# Mutating a nanobody against a PIN-like protein

Our target is a PIN-like protein of the DUF5615 family, from Herpetosiphon. The site we'll look at is largely helical, with contributions from a strand and several loops, and it mixes hydrophobic side chains with acidic ones.

Here is the target: MKVRYLFDEHVSLRLKEALLRHNRSIEILGVGDHHELVFGSSDREILTFSEQQQYIFVTQDYNTMFTHITEHIAAGFQHCGGLVIRPLTPIGILAAALYEIWYCTDLEDWNSVIEWIPL

And here is our starting binder, a nanobody: EVQLVESGGGLVQAGDSLRLSCTASGRRIYRFPRAWFRQAPGKEREFVSVIIVKKGDTDYADSVRGRFSISADSAKNTVYLQMNSLKPEDTAVYYCAVGRLASPDLRIDESDVYHWGQGTQVTVSS

A model of the two together, with the target as the first chain:
Amino acid sequence: MKVRYLFDEHVSLRLKEALLRHNRSIEILGVGDHHELVFGSSDREILTFSEQQQYIFVTQDYNTMFTHITEHIAAGFQHCGGLVIRPLTPIGILAAALYEIWYCTDLEDWNSVIEWIPL
Amino acid sequence: EVQLVESGGGLVQAGDSLRLSCTASGRRIYRFPRAWFRQAPGKEREFVSVIIVKKGDTDYADSVRGRFSISADSAKNTVYLQMNSLKPEDTAVYYCAVGRLASPDLRIDESDVYHWGQGTQVTVSS
């Protein structure tokens, strides 16, 4: 399957725009773009939605997400992958990294994997 | 950690063919652009060829286009460089590499390389 991205609410809209300039067909869903993921959705809701709807989640704050990831796995669930933004990384570099992942890999390559970007 | 192991180098005569192999260990990163570079004595390392394994997209340096062919076997995590109609000027150490996707084209520079192989010597006598 093609890689599909779910951006949490703290991820810049400028990053989404920059990524789409690489290829307009890249599927990117932001918190607030879907009736089940309104603004203010918790990390647990984001993680559950990403697993069910097969998205790689993208977040700026691994520490707040880490506990929920651990609980999710301990409950016997999986996730489709997570990407954590390295602090102070320019938007152009982040967009290039996400484009590279989308172009070069499939969604299945990221099952239960958490990685920092850029790689 | 990603490790790249080249094989298949050797001494051949002009006009001969030779096939290089590069096997990668490590996951995901070896799906990124896989490339061959070469370095002749006293010269800078130069791009030879690149493949995007998942897509099958390829590119070549002008000096080898039509003579060299890059391919991949994803099941073995291996890329190949088929070198036909070899010339003495093809004499070099050939390095395989894993690099960044160079948007909008496929050609990568040395600064785009994440990991290098150790290199394999190809010598073409006249």
């Amino acid at each position: 399957m093609k890689v599909r991205y779910l951006f949490d609410e703290h991820v810049s809209l400028r990053l989404k725009e920059a990524l789409l300039r690489h290829n307009r067909s890249i599927e990117i869903l932001g918190v607030g773009d879907h009736h089940e993921l309104v603004f203010g959705s918790s990390d647990r809701e984001i993680l559950t939605f990403s697993e069910q709807q097969q998205y790689i989640f993208v977040t700026q704050d691994y520490n707040t997400m880490f506990t929920h990831i651990t609980e999710h796995i301990a409950a016997g669930f999986q996730h489709c992958g997570g990407l954590v933004i390295r602090p102070l990384t320019p938007i152009g570099i982040l967009a290039a990294a996400l484009y590279e992942i989308w172009y070069c890999t499939d969604l299945e390559d990221w099952n239960s994997v958490i990685e920092w970007i850029p790689l | 950690e990603v490790q790249l192991v080249e094989s298949g180098g050797g001494l051949v005569q002009a006009g001969d063919s030779l096939r290089l192999s590069c096997t990668a260990s490590g996951r995901r990163i070896y799906r990124f652009p896989r490339a061959w570079f070469r370095q002749a004595p006293g010269k800078e390392r130069e791009f030879v060829s690149v493949i995007i394994v998942k897509k099958g997209d390829t590119d070549y340096a002008d000096s080898v286009r039509g003579r060299f062919s890059i391919s991949a076997d994803s099941a073995k995590n291996t890329v190949y460089l088929q070198m036909n109609s070899l010339k003495p000027e093809d004499t070099a150490v050939y390095y395989c590499a894993v690099g960044r996707l160079a948007s909008p084209d496929l050609r990568i520079d040395e600064s785009d390389v994440y990991h290098w192989g150790q290199g394999t010597q190809v010598t073409v006598s006249s």

I number residues sequentially along each chain, without an antibody scheme. Every structure and binding outcome I describe comes from computation, not measurement.

## p.Arg28Trp + p.Phe32Lys + p.Ile52Met + p.Ser103Thr

Let's begin with mutations in all three binding loops. In CDR1, Arg28 lies against the target's Val113 and forms a salt bridge with its Glu115, while Phe32 nestles among target residues Glu100, Cys104, Thr105 and Leu119. Ile52 in CDR2 meets the target's Tyr103 and Cys104, and Ser103 in CDR3 grazes its Tyr99.

What is modeled here is the whole set, and it appears to impair binding severely. No reliable pose emerges. A lysine in a partly hydrophobic patch may be costly, but we can't single it out. The starting design remains the current lead.

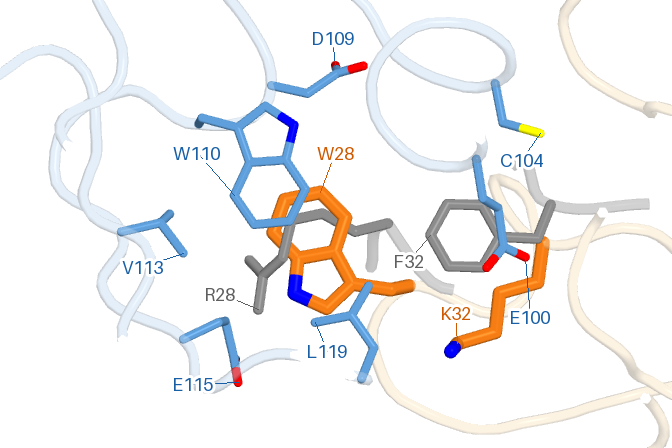
Mutations p.Arg28Trp + p.Phe32Lys, with old side chains in gray, new ones in orange, and target residues including Glu100, Glu115 and Leu119 in blue. These views use one predicted model apiece and draw its polar contacts as dashes; the discussion ignores those that don't recur across predictions.

## p.Lys54His

Lys54, in CDR2, rests on the target's Asp106 and pairs with its charge. If I had to sum up the prediction for histidine in a word, it'd be neutral. The histidine leans on the target's Cys104 instead, which may offset the lost salt bridge. We keep lysine.

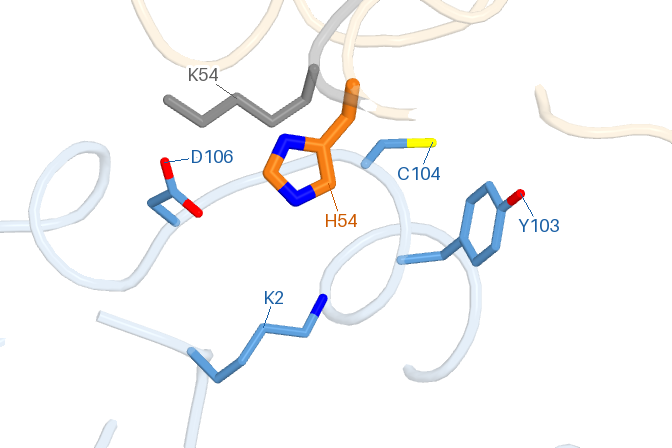
Mutation p.Lys54His beside the target's Lys2, Tyr103, Cys104 and Asp106.

## p.Arg28Lys + p.Arg31Glu + p.Lys55Tyr + p.Tyr114Gln

In CDR1, Arg28 and Arg31 form salt bridges with the target's Glu115 and Asp109, respectively. Lys55 in CDR2 touches the target's Tyr103, near the like charge of its Lys2, and Tyr114 in CDR3 hydrogen-bonds to its Glu100.

Predicted affinity for this variant goes down sharply, and the binder can't be placed with confidence. The new glutamate could repel the target's Asp109, though the other mutations may matter too. None is kept.

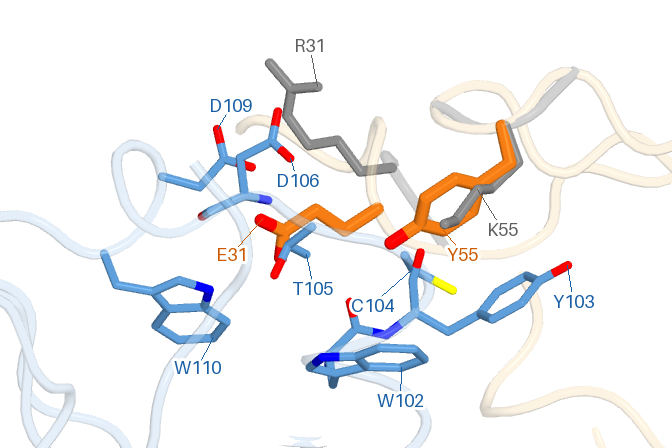
Mutations p.Arg31Glu + p.Lys55Tyr, laid onto the current lead's pose, near the target's Tyr103, Thr105 and Asp109.

## p.Arg28Gln + p.Arg31Asn + p.Phe32Arg + p.Ile52Asn

Now both of those salt-bridging arginines become neutral amides. The binder's Phe32 and Ile52, which share the target's Cys104, become arginine and asparagine.

Where these mutations are made, computed affinity falls a long way, with no trustworthy pose. Perhaps losing charge pairs and hydrophobic packing together is too much. The current lead stands.

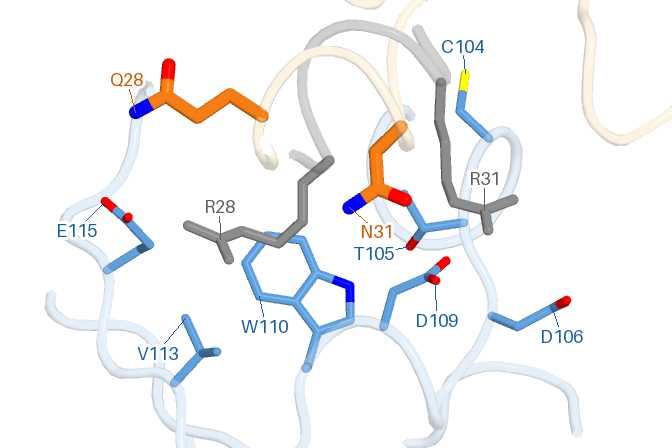
Mutations p.Arg28Gln + p.Arg31Asn, laid onto the current lead's pose, near the target's Thr105, Asp109, Val113 and Glu115.

## p.Arg31His + p.Lys55Ile + p.Asp57Ile + p.Arg100Leu

Here we replace only charged residues. The binder's Arg31 contacts the target's Thr105 and Asp109. In CDR2, Lys55 rests on the target's Tyr103 and Asp57 hydrogen-bonds to it, while Arg100 in CDR3 just brushes the target's Glu100.

Carrying this set, the nanobody is predicted to be a much weaker binder than the current lead, so we drop it. There is no dependable pose to tell us why.

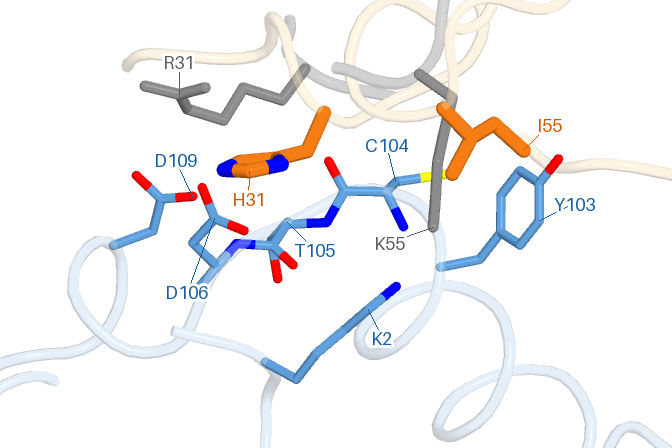
Mutations p.Arg31His + p.Lys55Ile, laid onto the current lead's pose, near the target's Lys2, Tyr103 and Asp109.

## p.Phe32Tyr

This adds a hydroxyl to the CDR1 ring that sits among the target's Glu100, Cys104, Thr105 and Leu119. As modeled, it appears to leave binding about the same.

The tyrosine only skims the target's Leu119, while the binder's Arg31 gains a salt bridge to the target's Glu115. One change may compensate for the other. Phenylalanine stays.

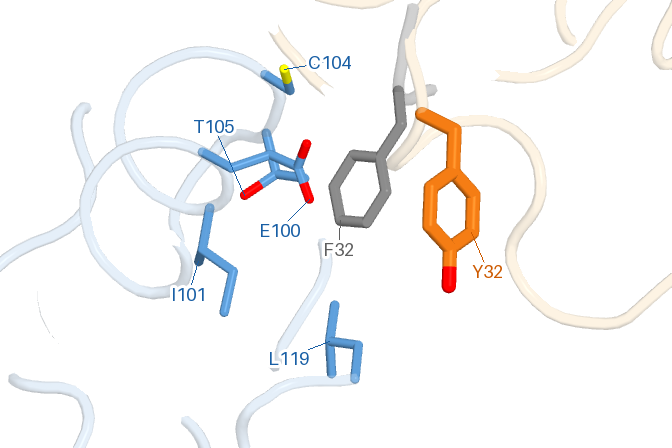
Mutation p.Phe32Tyr with the target's Glu100, Ile101, Cys104, Thr105 and Leu119.

## p.Asp57Tyr

Back in CDR2, we swap the aspartate that hydrogen-bonds to the target's Tyr103 for an aromatic ring. In a word, the predicted binding is worse. No convincing pose forms, so I can only suggest that the bond is missed or that the ring is too bulky. We keep aspartate.

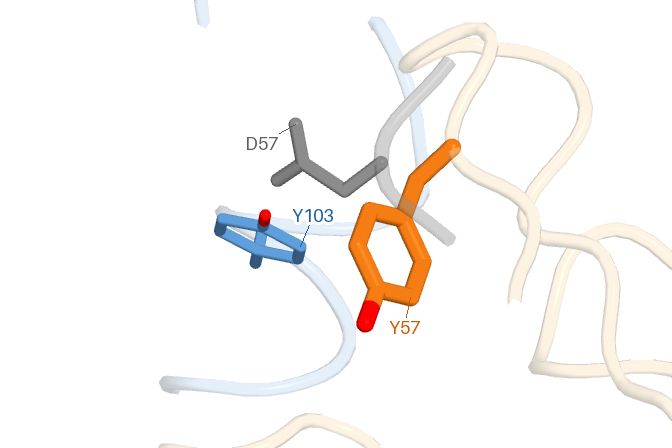
Mutation p.Asp57Tyr and the target's Tyr103.

## p.Arg28Phe + p.Lys54His + p.Lys55Trp + p.Leu101His

Every mutation here introduces a ring. The binder's Arg28 and Lys54 pair with the target's Glu115 and Asp106, respectively, and binder Lys55 touches target Tyr103. Leu101, in CDR3, lies along the target's helix at Tyr99, Glu100, Tyr103 and Cys104.

Predicted affinity goes down steeply, and the variant is discarded. Crowding and lost salt bridges are plausible causes, but there is no credible pose to check them against.

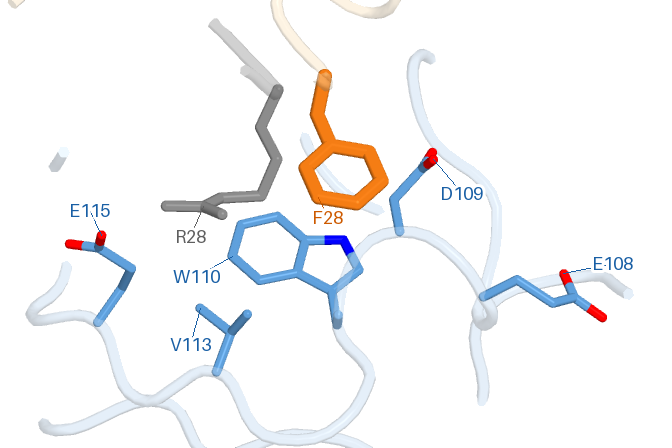
Mutation p.Arg28Phe, laid onto the current lead's pose, near the target's Trp110, Val113 and Glu115.

## p.Arg28Thr

What if we change only Arg28, the CDR1 residue reaching the target's Val113 and Glu115? Where threonine is put in, modeled affinity is roughly preserved. The short side chain makes no lasting contact, which suggests that the arginine's salt bridge adds little overall. The current lead is unchanged.

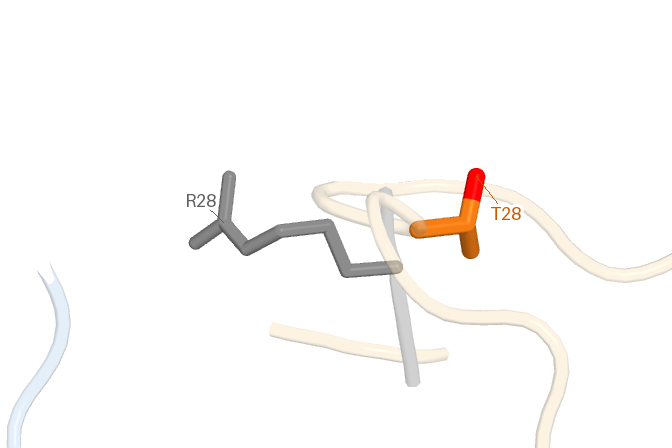
Mutation p.Arg28Thr, with the earlier binder laid onto the variant's pose.

## p.Tyr114Arg

Tyr114, in CDR3, offers a hydrogen bond to Glu100 on the target's helix. Carrying arginine there, the nanobody is expected to be a far stronger binder than the current lead.

The hydrogen bond gives way to a salt bridge, and the binder's Phe32 now also reaches the target's Ile101. That glutamate probably prefers a full positive charge to a neutral hydroxyl. This variant becomes the current lead.

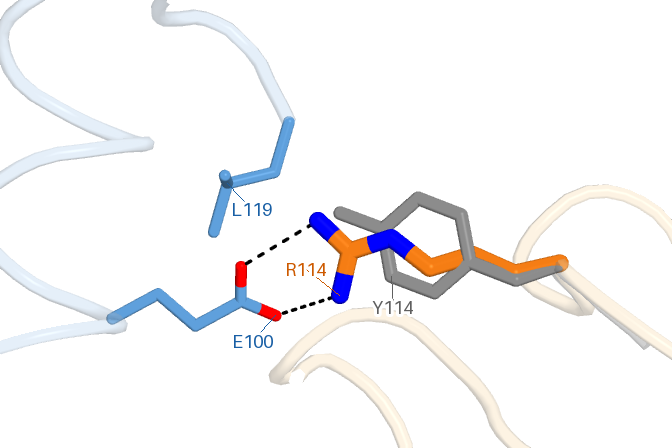
Mutation p.Tyr114Arg with the target's Glu100 and Leu119.

## p.Arg31Leu

Arg31, in CDR1, lies against the target's Thr105 and Asp109 and forms a salt bridge with the latter. What is modeled in this case is leucine, and it appears to enhance binding.

Leucine keeps both neighbors without the charge. The binder's Lys54 picks up a salt bridge to the target's Asp109 while easing off its Asp106, and binder Leu106 settles against target Tyr103. My reading is that leucine supplies the packing while lysine takes over the charge pairing. We carry it forward.

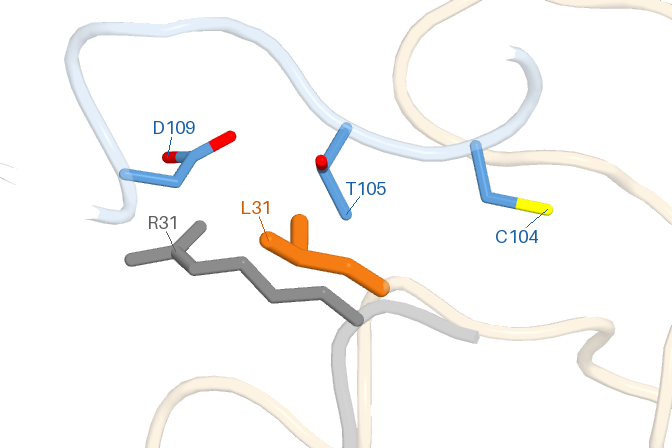
Mutation p.Arg31Leu with the target's Cys104, Thr105 and Asp109.

## p.Leu101Lys

Leu101, in CDR3, covers the target's Tyr99, Glu100, Tyr103 and Cys104, with a backbone hydrogen bond to that glutamate. My one word for the prediction with lysine would be worse.

Lysine keeps the bond but loses the target's Tyr99, and the binder's Phe32 leaves the target's Ile101 and Cys104. New contacts from binder residues Arg28, Leu31 and Lys55 apparently don't compensate. This aromatic stretch of helix likely prefers a hydrophobic partner, and leucine stays.

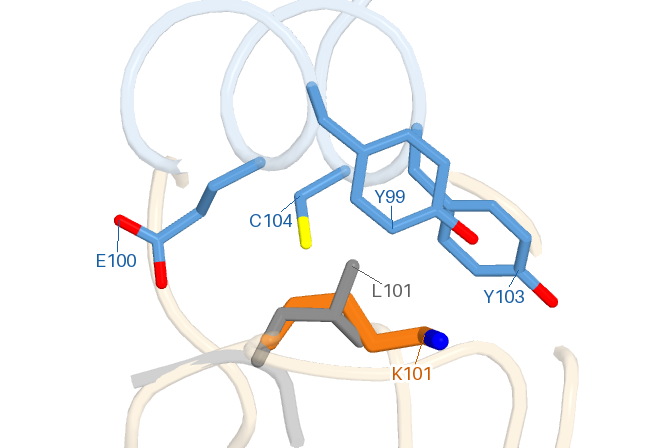
Mutation p.Leu101Lys with the target's Tyr99, Glu100, Tyr103 and Cys104.

## p.Ser103Gly

Ser103, in CDR3, makes only glancing contact with the target's His22 and Tyr99. Predicted affinity for the glycine variant stays about the same.

Glycine still grazes that tyrosine. The binder's Arg100 gains a hydrogen bond to the backbone of target Leu119, while binder Leu106 loses target Tyr103, perhaps an even trade. We keep serine.

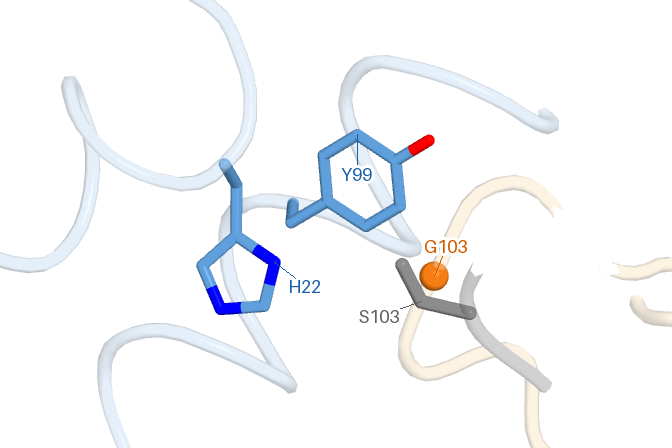
Mutation p.Ser103Gly with the target's His22 and Tyr99.

## p.Gly99Pro

Gly99, also in CDR3, scarcely reaches the target's Glu100. Where proline replaces it, computed affinity drops.

Proline's own contact is just as faint, but the binder's Phe32 loses the target's Ile101, Cys104 and Thr105, although binder Arg28 gains packing against target Glu115. A stiffer backbone may shift how the neighboring loop sits. Glycine stays.

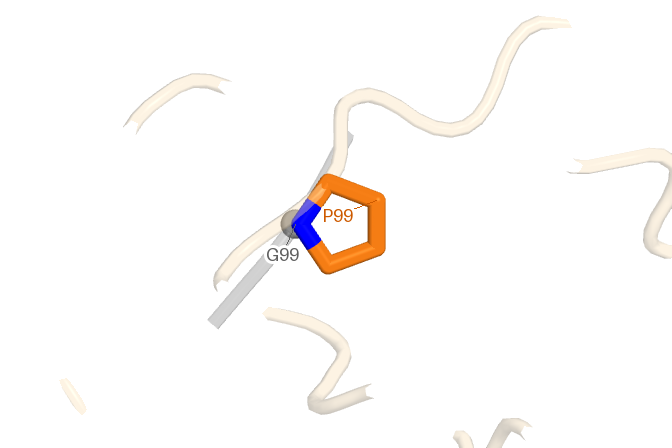
Mutation p.Gly99Pro in the binder.

## p.Arg28Thr + p.Phe32Leu + p.Arg100Gly + p.Ala102Thr

In the current lead's CDR1, Arg28 rests on the target's Trp110 and Val113, and Phe32 on target residues Glu100, Ile101, Cys104, Thr105 and Leu119. In CDR3, Arg100 brushes the target's Glu100 and Leu119, while Ala102 has no stable partner.

Carrying these mutations, the nanobody is predicted to be a stronger binder, and we keep them all.

Its Thr28 touches the target's Trp110 and hydrogen-bonds to target Glu115, its Leu32 holds the target's Glu100 and Leu119, and its Thr102 makes a backbone hydrogen bond to target His22. Its Gly100 stays marginal. Binder residues Ile29, Pro33 and Arg114 gain packing on the target's Leu119, Glu100 and Ala97, respectively, while the binder's Leu101 and Leu106 give some up. Smaller side chains may let the loops settle closer, but no single mutation can take the credit.

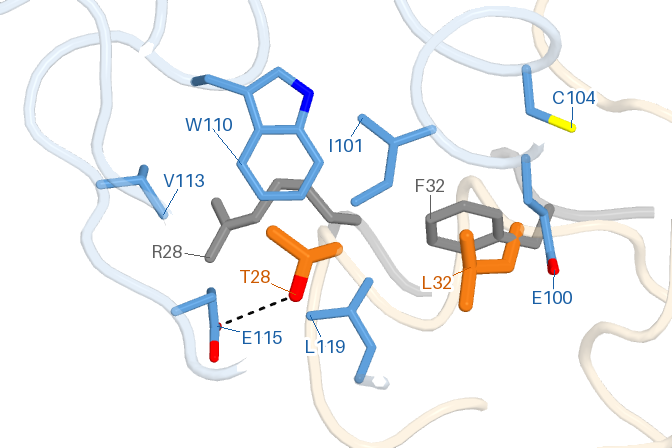
Mutations p.Arg28Thr + p.Phe32Leu near the target's Glu100, Trp110, Glu115 and Leu119.

## What this target wants

That last variant is the best overall, and its modeled interface is a confident one. It carries p.Arg28Thr + p.Arg31Leu + p.Phe32Leu + p.Arg100Gly + p.Ala102Thr + p.Tyr114Arg and is predicted to bind far better than the start.

Here is its sequence: EVQLVESGGGLVQAGDSLRLSCTASGRTIYLLPRAWFRQAPGKEREFVSVIIVKKGDTDYADSVRGRFSISADSAKNTVYLQMNSLKPEDTAVYYCAVGGLTSPDLRIDESDVRHWGQGTQVTVSS

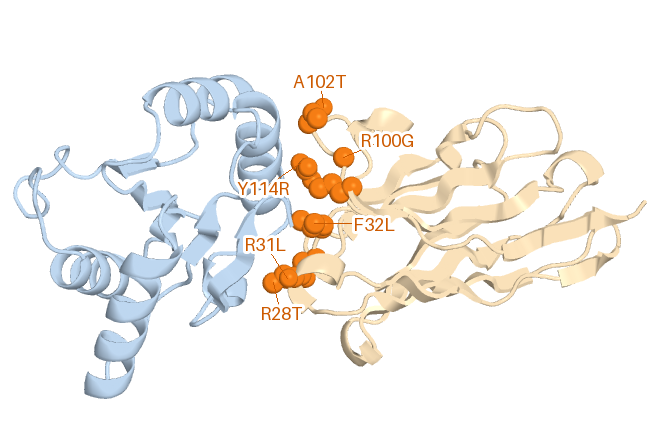
The whole final complex, with the target in pale blue, the binder in pale orange and side chains that differ from the start as orange spheres.

So what do the predictions favor? Most clearly, they favor arginine at binder position 114, facing the target's Glu100. They also favor leucine over the positive residues tried at binder position 31, beside the target's Thr105 and Asp109, and at binder position 101, against the target's Tyr99 and Tyr103. The binder's Thr28, Leu32, Gly100 and Thr102 are favored as a group.

In CDR2, the best design keeps hydrophobic Ile52 on the target's Cys104 and positive Lys54 by the target's Asp106 and Asp109. But not every salt bridge seems to count, since the original ones at binder positions 28 and 54 can each go at little predicted cost.

The predictions argue against tyrosine at binder position 57, proline at 99 and lysine at 101. More tentatively, because the evidence comes from combined mutations, they favor keeping charge out of binder position 32 and avoiding changes to the chemistry of many established contacts at once.